# Substitutions in a minibinder against a bacterial flavoprotein

Target, a bacterial flavoprotein: MKQRSLVVLGISGSLREQSSNTRLLSFIGGMMPAGIEFRMYQGLASLPHFSPDLDGDEDPWHEAVREWREELRAANAVVICTPEYARGVPGTLKNALDWIVSSGEFMNMPTAVVSASPHPDGGAIALQSLILTLKMMTAAIPDEASLAVPFVSKMIGADGSVTDTNTLSSLLNLVRALSQAIPEK

Starting binder: MSEEEREEAMRERFRKMRPPILRLLEKLAEKGDDEEVKRLIEEVKNSDSGEVFERALEYLFRVLK

Predicted starting complex, target first:
């Protein structure tokens, strides 16, 4: 008889079907240790545009926001993998985070953050912006749980696997640090 | 999800991740005489077992810092 699994929720900041960030996130999910179930959040494109005037209403048009908050409440940790669009995170990802500021599901949430970009800096500016947003919401980001992945098209092979051993080592350290940050039941 | 479904999902993940895991284990084996890493390399090459995958990941989690 098996005890209830811990859940890590993966969030890709890209809506693109062939996104390197989504493929990288799936690869990270495959590295989760025994006892951890990895789930990918599927609702990013469905969230309404955030406005403070809409926050706190309980009418039915908020169903996507309720589902988003419920996914976070069911999760024991989060991994976010994002491209850099225009020196920031994608608008869709920021919108999702905006909906969580008042409800607080990121408070003390063990969170790992990855940016991945074809450019030499790996999306470092988006990564730092994401970290600032998450820290404002009091997410728990372990020291080794943030990573910028440069030259991402060269780092991911045709089968979707990470081919660079330094990148693989960094991602394994990120998963270890995240896993260790999950409170024991 | 049933235990059988979890085991099959893990085997599928292992098949996909075998090449990069092997590459990393082989790089670590070049640096020392760790008999555990040498045994893991052979098991990873020759098995689709989820238990082998878990042992390889546990080894890597322990030795990478």
């Amino acid at each position: 008889m098996k005890q209830r699994s811990l859940v890590v929720l993966g969030i890709s900041g890209s809506l693109r079907e062939q996104s390197s960030n989504t493929r990288l996130l799936s690869f990270i999910g495959g590295m989760m240790p025994a006892g951890i179930e990895f789930r990918m959040y599927q609702g990013l494109a469905s969230l309404p545009h955030f406005s403070p005037d809409l926050d706190g209403d309980e009418d039915p048009w908020h169903e996507a926001v309720r589902e988003w908050r419920e996914e976070l409440r069911a999760a024991n940790a989060v991994v976010i993998c994002t491209p850099e669009y225009a020196r920031g995170v994608p608008g869709t990802l920021k919108n999702a985070l905006d909906w969580i500021v008042s409800s607080g599901e990121f408070m003390n949430m063990p969170t790992a953050v990855v940016s991945a970009s074809p450019h030499p800096d790996g999306g470092a500016i988006a990564l730092q912006s994401l970290i600032l947003t998450l820290k404002m919401m009091t997410a728990a980001i372990p020291d080794e749980a943030s990573l910028a992945v440069p030259f991402v098209s060269k780092m991911i092979g045709a089968d979707g696997s990470v081919t660079d051993t330094n990148t693989l080592s960094s991602l394994l350290n990120l998963v270890r640090a995240l896993s260790q940050a999950i409170p024991e039941k | 999800m049933s235990e059988e479904e979890r085991e099959e999902a893990m085997r599928e993940r292992f098949r996909k991740m075998r090449p990069p895991i092997l590459r990393l284990l082989e790089k670590l084996a070049e640096k020392g005489d760790d008999e555990e890493v040498k045994r893991l390399i052979e098991e990873v090459k020759n098995s689709d077992s989820g238990e082998v995958f878990e042992r390889a990941l546990e080894y890597l989690f322990r030795v990478l810092k």

The structures and binding effects described here all came from computation, and none of them was measured in an experiment.

1. The first variant, R23I in helix 1 of the binder, came out ahead of the starting design in the prediction. Arg23 had only grazed the target's Thr163 and Thr165, whereas Ile23 packed against target Thr163 and Leu168. Elsewhere, binder Arg13 lost its packing on target Gly30. A compact, branched hydrocarbon probably suited this partly nonpolar patch better than a long, charged side chain. The variant became the current lead.

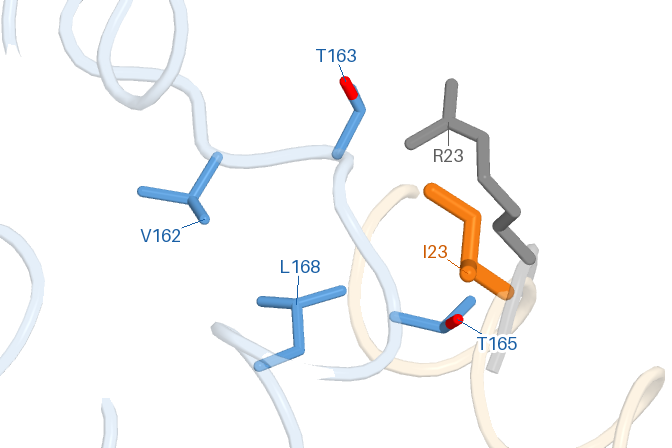
R23I, with the old side chain in gray, the new one in orange, and target Val162, Thr163, Thr165 and Leu168 in blue. In every panel, a dashed line is a polar contact in that particular model; the description keeps to bonds found in a majority of the models.

2. With R6K, near the start of helix 1, the prediction was about level with the current lead. Arg6 had brushed the target's Ser5, and Lys6 made no lasting contact. The exchange kept the positive charge and gave up only a marginal interaction, which may be why it mattered so little. Arg6 was retained.

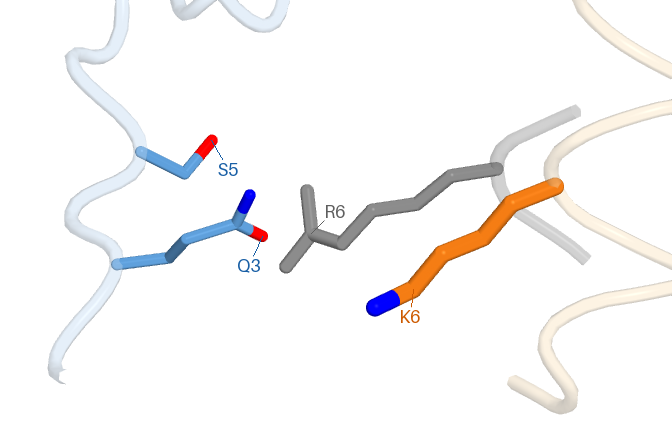
R6K, shown with target Gln3 and Ser5.

3. I21F, also in helix 1, moved the design ahead in the prediction. Neither Ile21 nor Phe21 touched the target consistently in this comparison, so direct contacts did not explain the gain. Other binder residues did shift: Leu24 gained packing on target Thr165, Leu57 on target Pro33, and Phe61 formed a backbone hydrogen bond with target Arg176, while Ile23 lost its contact with target Leu168. The larger ring may have adjusted how the binder's helices sat together. Phe21 was carried forward.

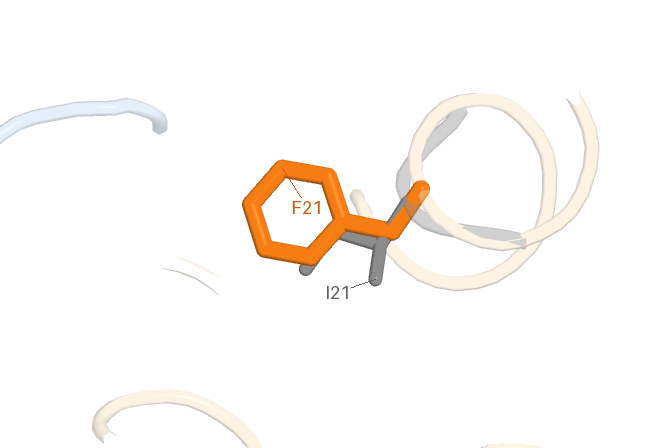
I21F, with no target residue near enough to be drawn.

4. The variant combining R6T with L57F came out far behind in the prediction. Thr6 lost the faint contact that Arg6 had made with target Ser5. In helix 3, Leu57 had rested on target Pro33, and Phe57 spread over Met31 and Met32 of the target as well. Binder Ile23 regained target Leu168, but binder Leu64 came away from target Leu172. The ring may have been too bulky to let helix 3 lie flush, although the two substitutions were not separated. Neither was kept.

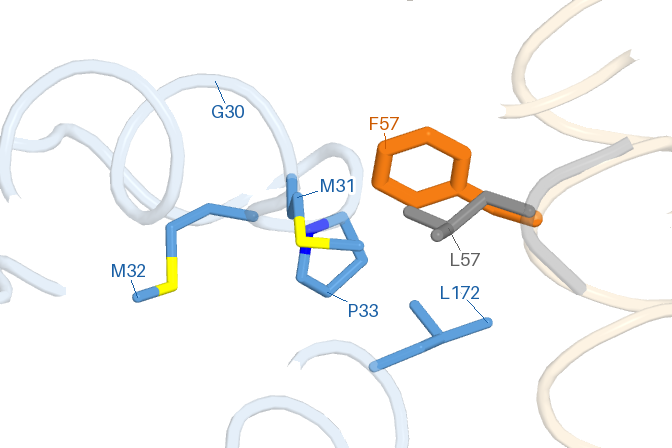
L57F beside target Gly30, Met31, Met32, Pro33 and Leu172.

5. M17W, in the middle of helix 1, fell far behind the current lead in the prediction. Like Met17, Trp17 lay against the target's Phe27 and Gly30, and it added a hydrogen bond to the Gly30 backbone. These contacts alone did not account for the loss. Glycine lets a neighboring helix approach closely, so one possibility is that the large, rigid indole hindered that approach. The current lead was unchanged.

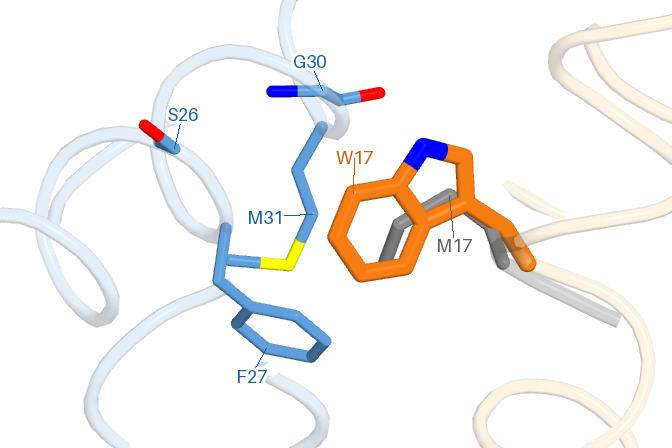
M17W with target Ser26, Phe27, Gly30 and Met31.

6. Made together, M17V and P20S came out ahead in the prediction. Val17 kept methionine's packing on target Phe27 and Gly30 with a smaller side chain. Ser20 kept proline's contacts with target Phe27 and Leu168 and added a hydrogen bond to the backbone of Val162, in a target loop. Elsewhere, binder Met1 gained packing on target Glu37, while binder Arg13 and Lys16 formed hydrogen bonds to the target's Ile36 backbone and Ser26, respectively. Serine offers a hydroxyl that proline lacks, and removing a proline may also have relaxed helix 1, but the gain could not be assigned to either substitution alone. Both entered the current lead.

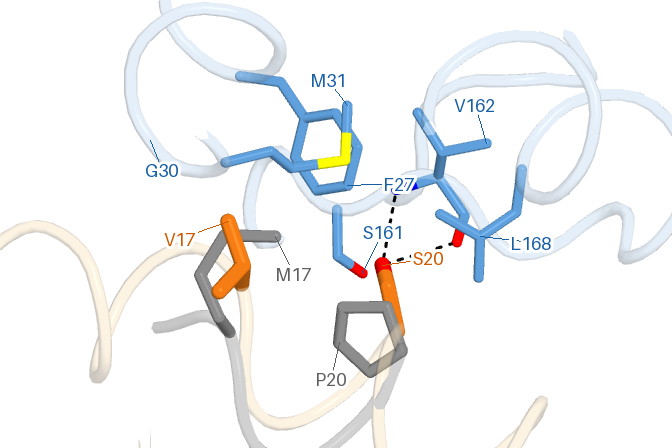
M17V and P20S among target Phe27, Gly30, Met31, Ser161, Val162 and Leu168.

7. K16R left the prediction essentially unchanged. Lys16, in helix 1, had been hydrogen-bonded to target Ser26, whereas Arg16 only skimmed that residue and target Phe27. The bond therefore seemed to be worth little, as is common for polar contacts that compete with water. Lys16 stayed.

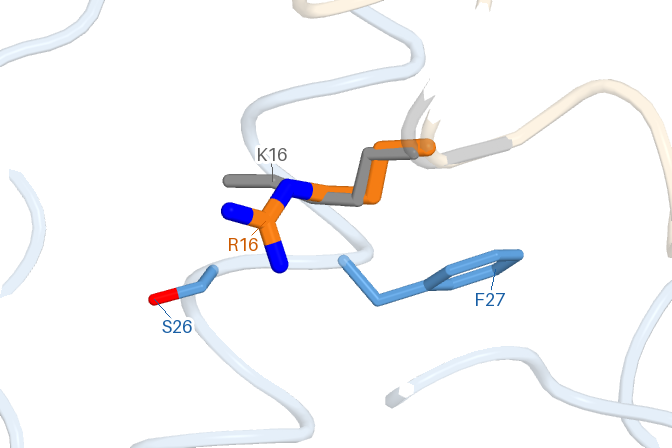
K16R next to target Ser26 and Phe27.

8. A variant with V17N and S20P came out behind in the prediction. Asn17 traded valine's packing on target Phe27 and Gly30 for a hydrogen bond to the Gly30 backbone. The restored Pro20 still met target Phe27 and Leu168 but lacked the bond to target Val162. Binder Met1, Lys16 and Phe21 lost their contacts with target Glu37, Ser26 and Met31, respectively, although binder Ile23 gained packing on target Leu168 and binder Leu64 a backbone hydrogen bond with target Asn173. Either the polar amide on a nonpolar patch or the returning proline could have been responsible. The current lead kept Val17 and Ser20.

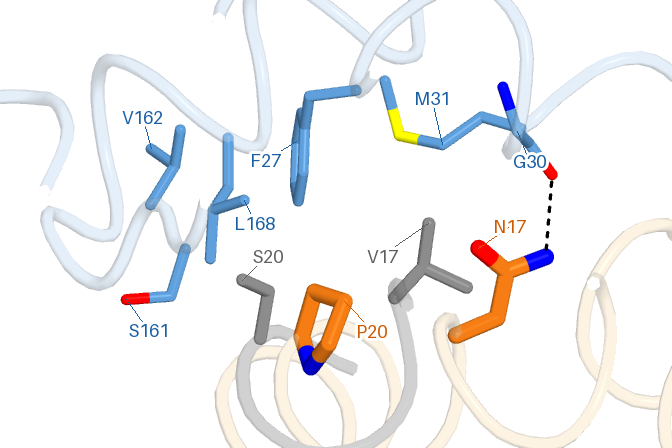
V17N and S20P with target Phe27, Gly30, Met31, Ser161, Val162 and Leu168.

9. Three substitutions, R13N, L60F and K65R, together put the design ahead in the prediction. In helix 1, Arg13 had hydrogen-bonded to the target backbone at Gly29, Met32 and Ile36 and leaned on target Gly30 and Met32; Asn13 kept only the Gly30 packing. In helix 3, Phe60 sat on target Leu172, as Leu60 had. At the binder's C-terminus, Lys65's backbone hydrogen bond with target Asn173 gave way to glancing contacts between Arg65 and target Asn173 and Arg176. Binder Met1 also lost its packing on target Glu37, and binder Lys16 its bond to target Ser26. The contacts, mostly losses, did not explain the gain. A larger ring might have covered Leu172 better, but no substitution was isolated. All three were carried forward.

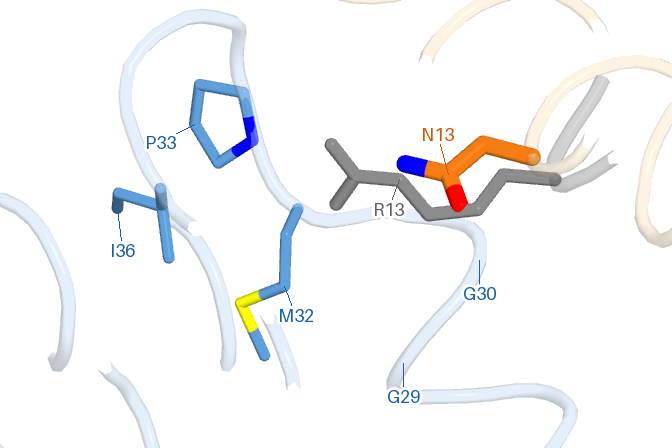
R13N near target Gly29, Gly30, Met32, Pro33 and Ile36.

10. The prediction placed M1Y with F21M behind the current lead. At the binder's N-terminus, Tyr1 settled against target Glu37, where Met1 had made only fleeting contacts with the target's Lys2, Gln3, Ser5 and Glu37. Phe21 by now packed against target Met31 and Leu172, but Met21 merely brushed target Leu168. Binder Phe53 also lost target Met31, while binder Lys16 gained hydrogen bonds to target Ser26. Losing a ring that bridged two target helices was a plausible cause, though Tyr1 could have contributed. Both substitutions were dropped.

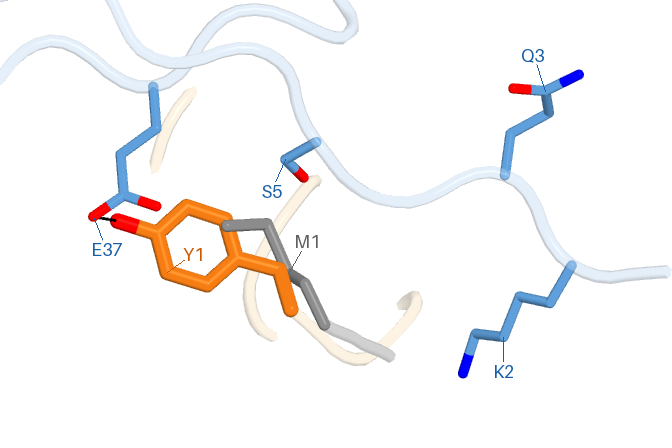
M1Y with target Lys2, Gln3, Ser5 and Glu37.

11. K16H, F53Y and L57F in one variant came out far behind in the prediction. His16 packed against target Phe27, which Lys16 had scarcely reached. In helix 3, Tyr53 exchanged Phe53's packing on target Met31 for hydrogen bonds to the target backbone at Gly30 and Met32. Phe57 kept leucine's contacts with target Met31 and Pro33 and extended to target Leu172 and Val175. Meanwhile, binder Phe21 lost both Met31 and Leu172 of the target, and binder Phe61 lost Leu172. As in variant 4, Phe57 appeared to crowd its neighbors off that leucine, although it again came with other changes. The current lead stood.

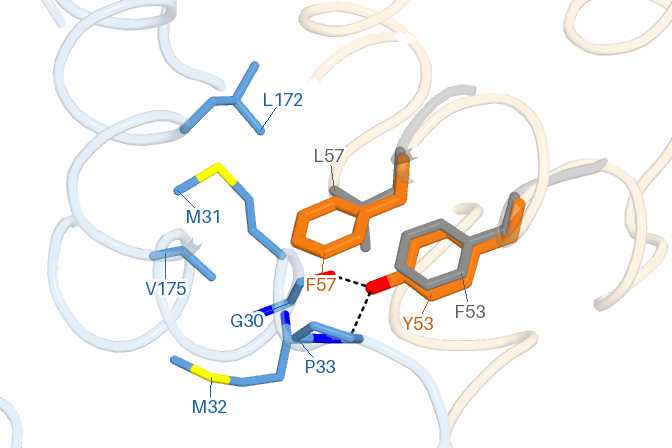
F53Y and L57F amid target Gly30, Met31, Met32, Pro33, Leu172 and Val175.

12. On its own, L24D sent the design far behind in the prediction. Leu24, in helix 1, had nestled against target Thr165 and Leu168. The Asp24 variant could not be placed reliably on the target, so its contacts were unknown. Burying a carboxylate against a leucine means stripping away its water with no opposite charge in return, which probably disfavored the interface. Leu24 was retained.

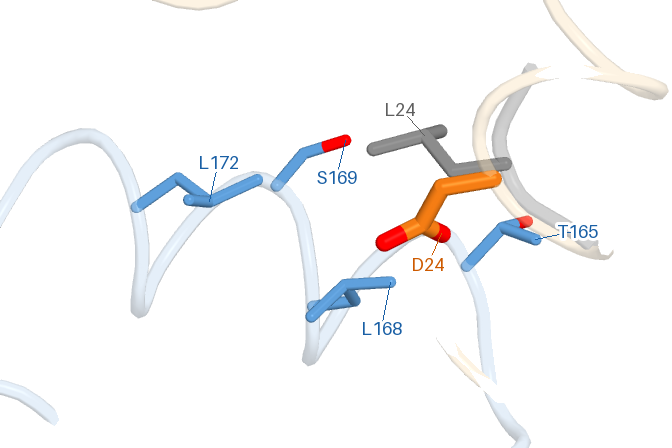
L24D laid onto the earlier design's pose, with target Thr165, Leu168, Ser169 and Leu172.

13. K31E finished about even with the current lead in the prediction. Neither Lys31 nor Glu31, farther along the binder's helix 1, held a contact with the target, which likely explained why reversing the charge was tolerated. The substitution was not adopted.

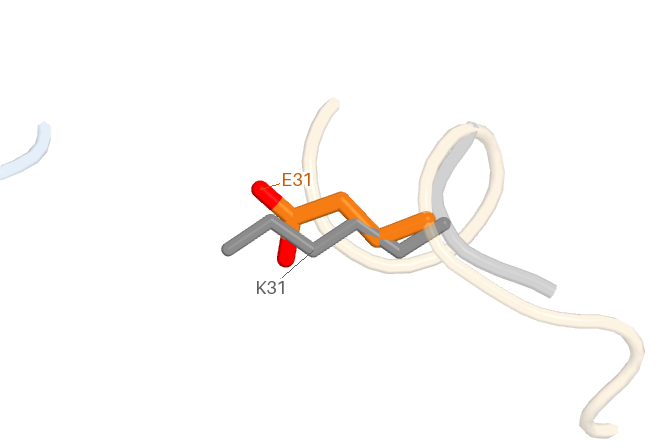
K31E, with no target residue close enough to appear.

14. F53Y alone came out neither ahead nor behind in the prediction. Tyr53 again replaced packing on target Met31 with hydrogen bonds to the backbone of target Gly30 and Met32, and binder Phe21 also lost target Met31. The new bonds may have roughly offset the lost nonpolar contact. This suggested that the large loss in variant 11 had required L57F, K16H or both. Phe53 remained.

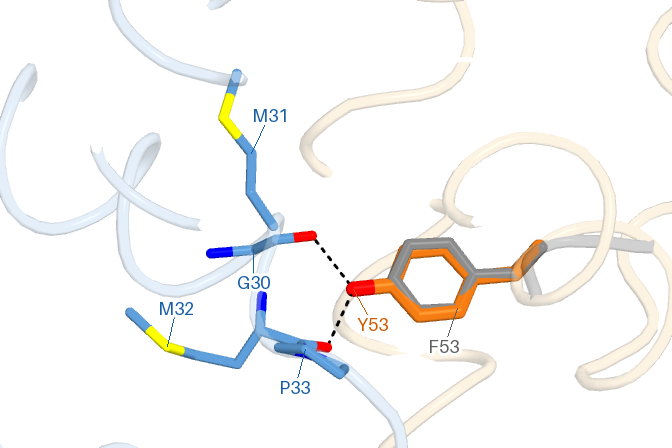
F53Y beside target Gly30, Met31, Met32 and Pro33.

15. Pairing M10N with F53Y made no appreciable difference to the prediction. Met10, in helix 1, had rested on target Ala34, which Asn10 only grazed. Tyr53 made the same trade as before, and binder Phe21 again lost target Met31. Binder Arg6 and Lys16 picked up packing on target Ala34 and Gly30, respectively, perhaps compensating for the methionine. Neither substitution was kept.

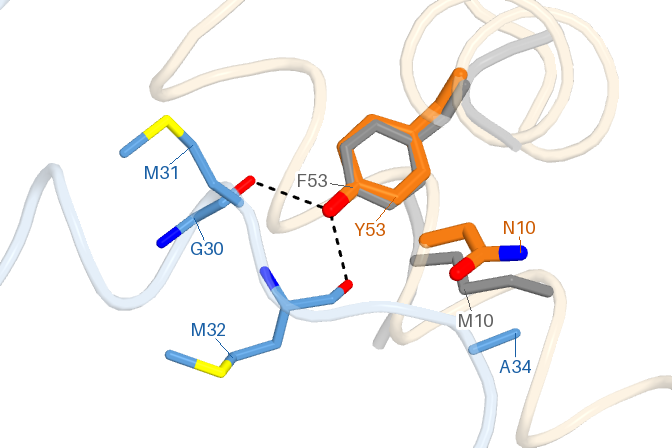
M10N and F53Y with target Gly30, Met31, Met32 and Ala34.

16. R6V came out about level in the prediction. Arg6 had lightly touched target Gln3, and Val6 had no persistent partner. As with R6K, the position seemed too peripheral to matter much, and the current lead was unchanged.

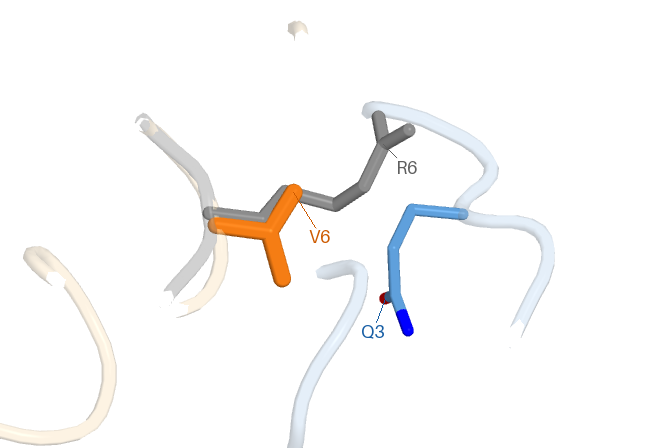
R6V, shown with target Gln3.

The best design was variant 9, which came out far ahead of the starting binder in the prediction and had a confidently modelled interface. It carried R13N, M17V, P20S, I21F, R23I, L60F and K65R.

Final binder: MSEEEREEAMRENFRKVRPSFLILLEKLAEKGDDEEVKRLIEEVKNSDSGEVFERALEYFFRVLR

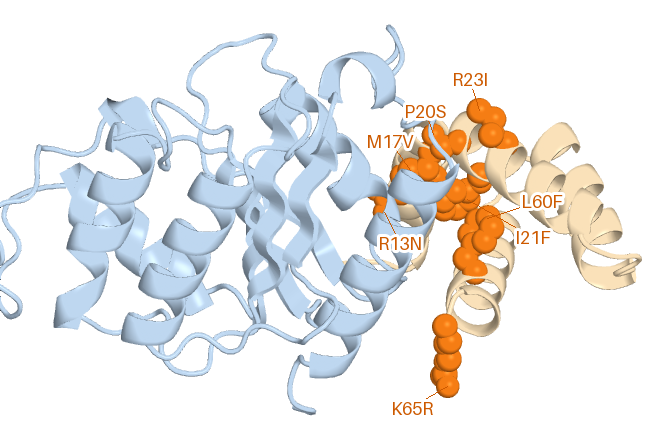
The whole final complex, with the target in pale blue, the binder in pale orange and the side chains that differ from the start as orange spheres.

Overall, the predictions favored a binder whose helices 1 and 3 covered the target's nonpolar surface at Phe27, Met31, Pro33, Leu168 and Leu172. On helix 1, single substitutions supported isoleucine over arginine at 23, an aromatic ring at 21, and leucine over aspartate at 24. A small nonpolar Val17 and a Ser20 bonded to the target's Val162 backbone were favored as a pair. Binder Lys27 also bonded to target Thr165 but was never varied. On helix 3, the favored arrangement had leucine at 57, with Phe60, Phe61 and Leu64 gathered around target Leu172, while position 53 accepted phenylalanine or tyrosine.

The predictions argued against tryptophan at binder position 17 and aspartate at 24 and, less directly, against phenylalanine at 57, methionine at 21, and Asn17 with Pro20. The single substitutions at binder positions 6, 16 and 31 changed little. Well-fitted nonpolar side chains appeared to count for more in predicted binding than added bulk or extra hydrogen bonds.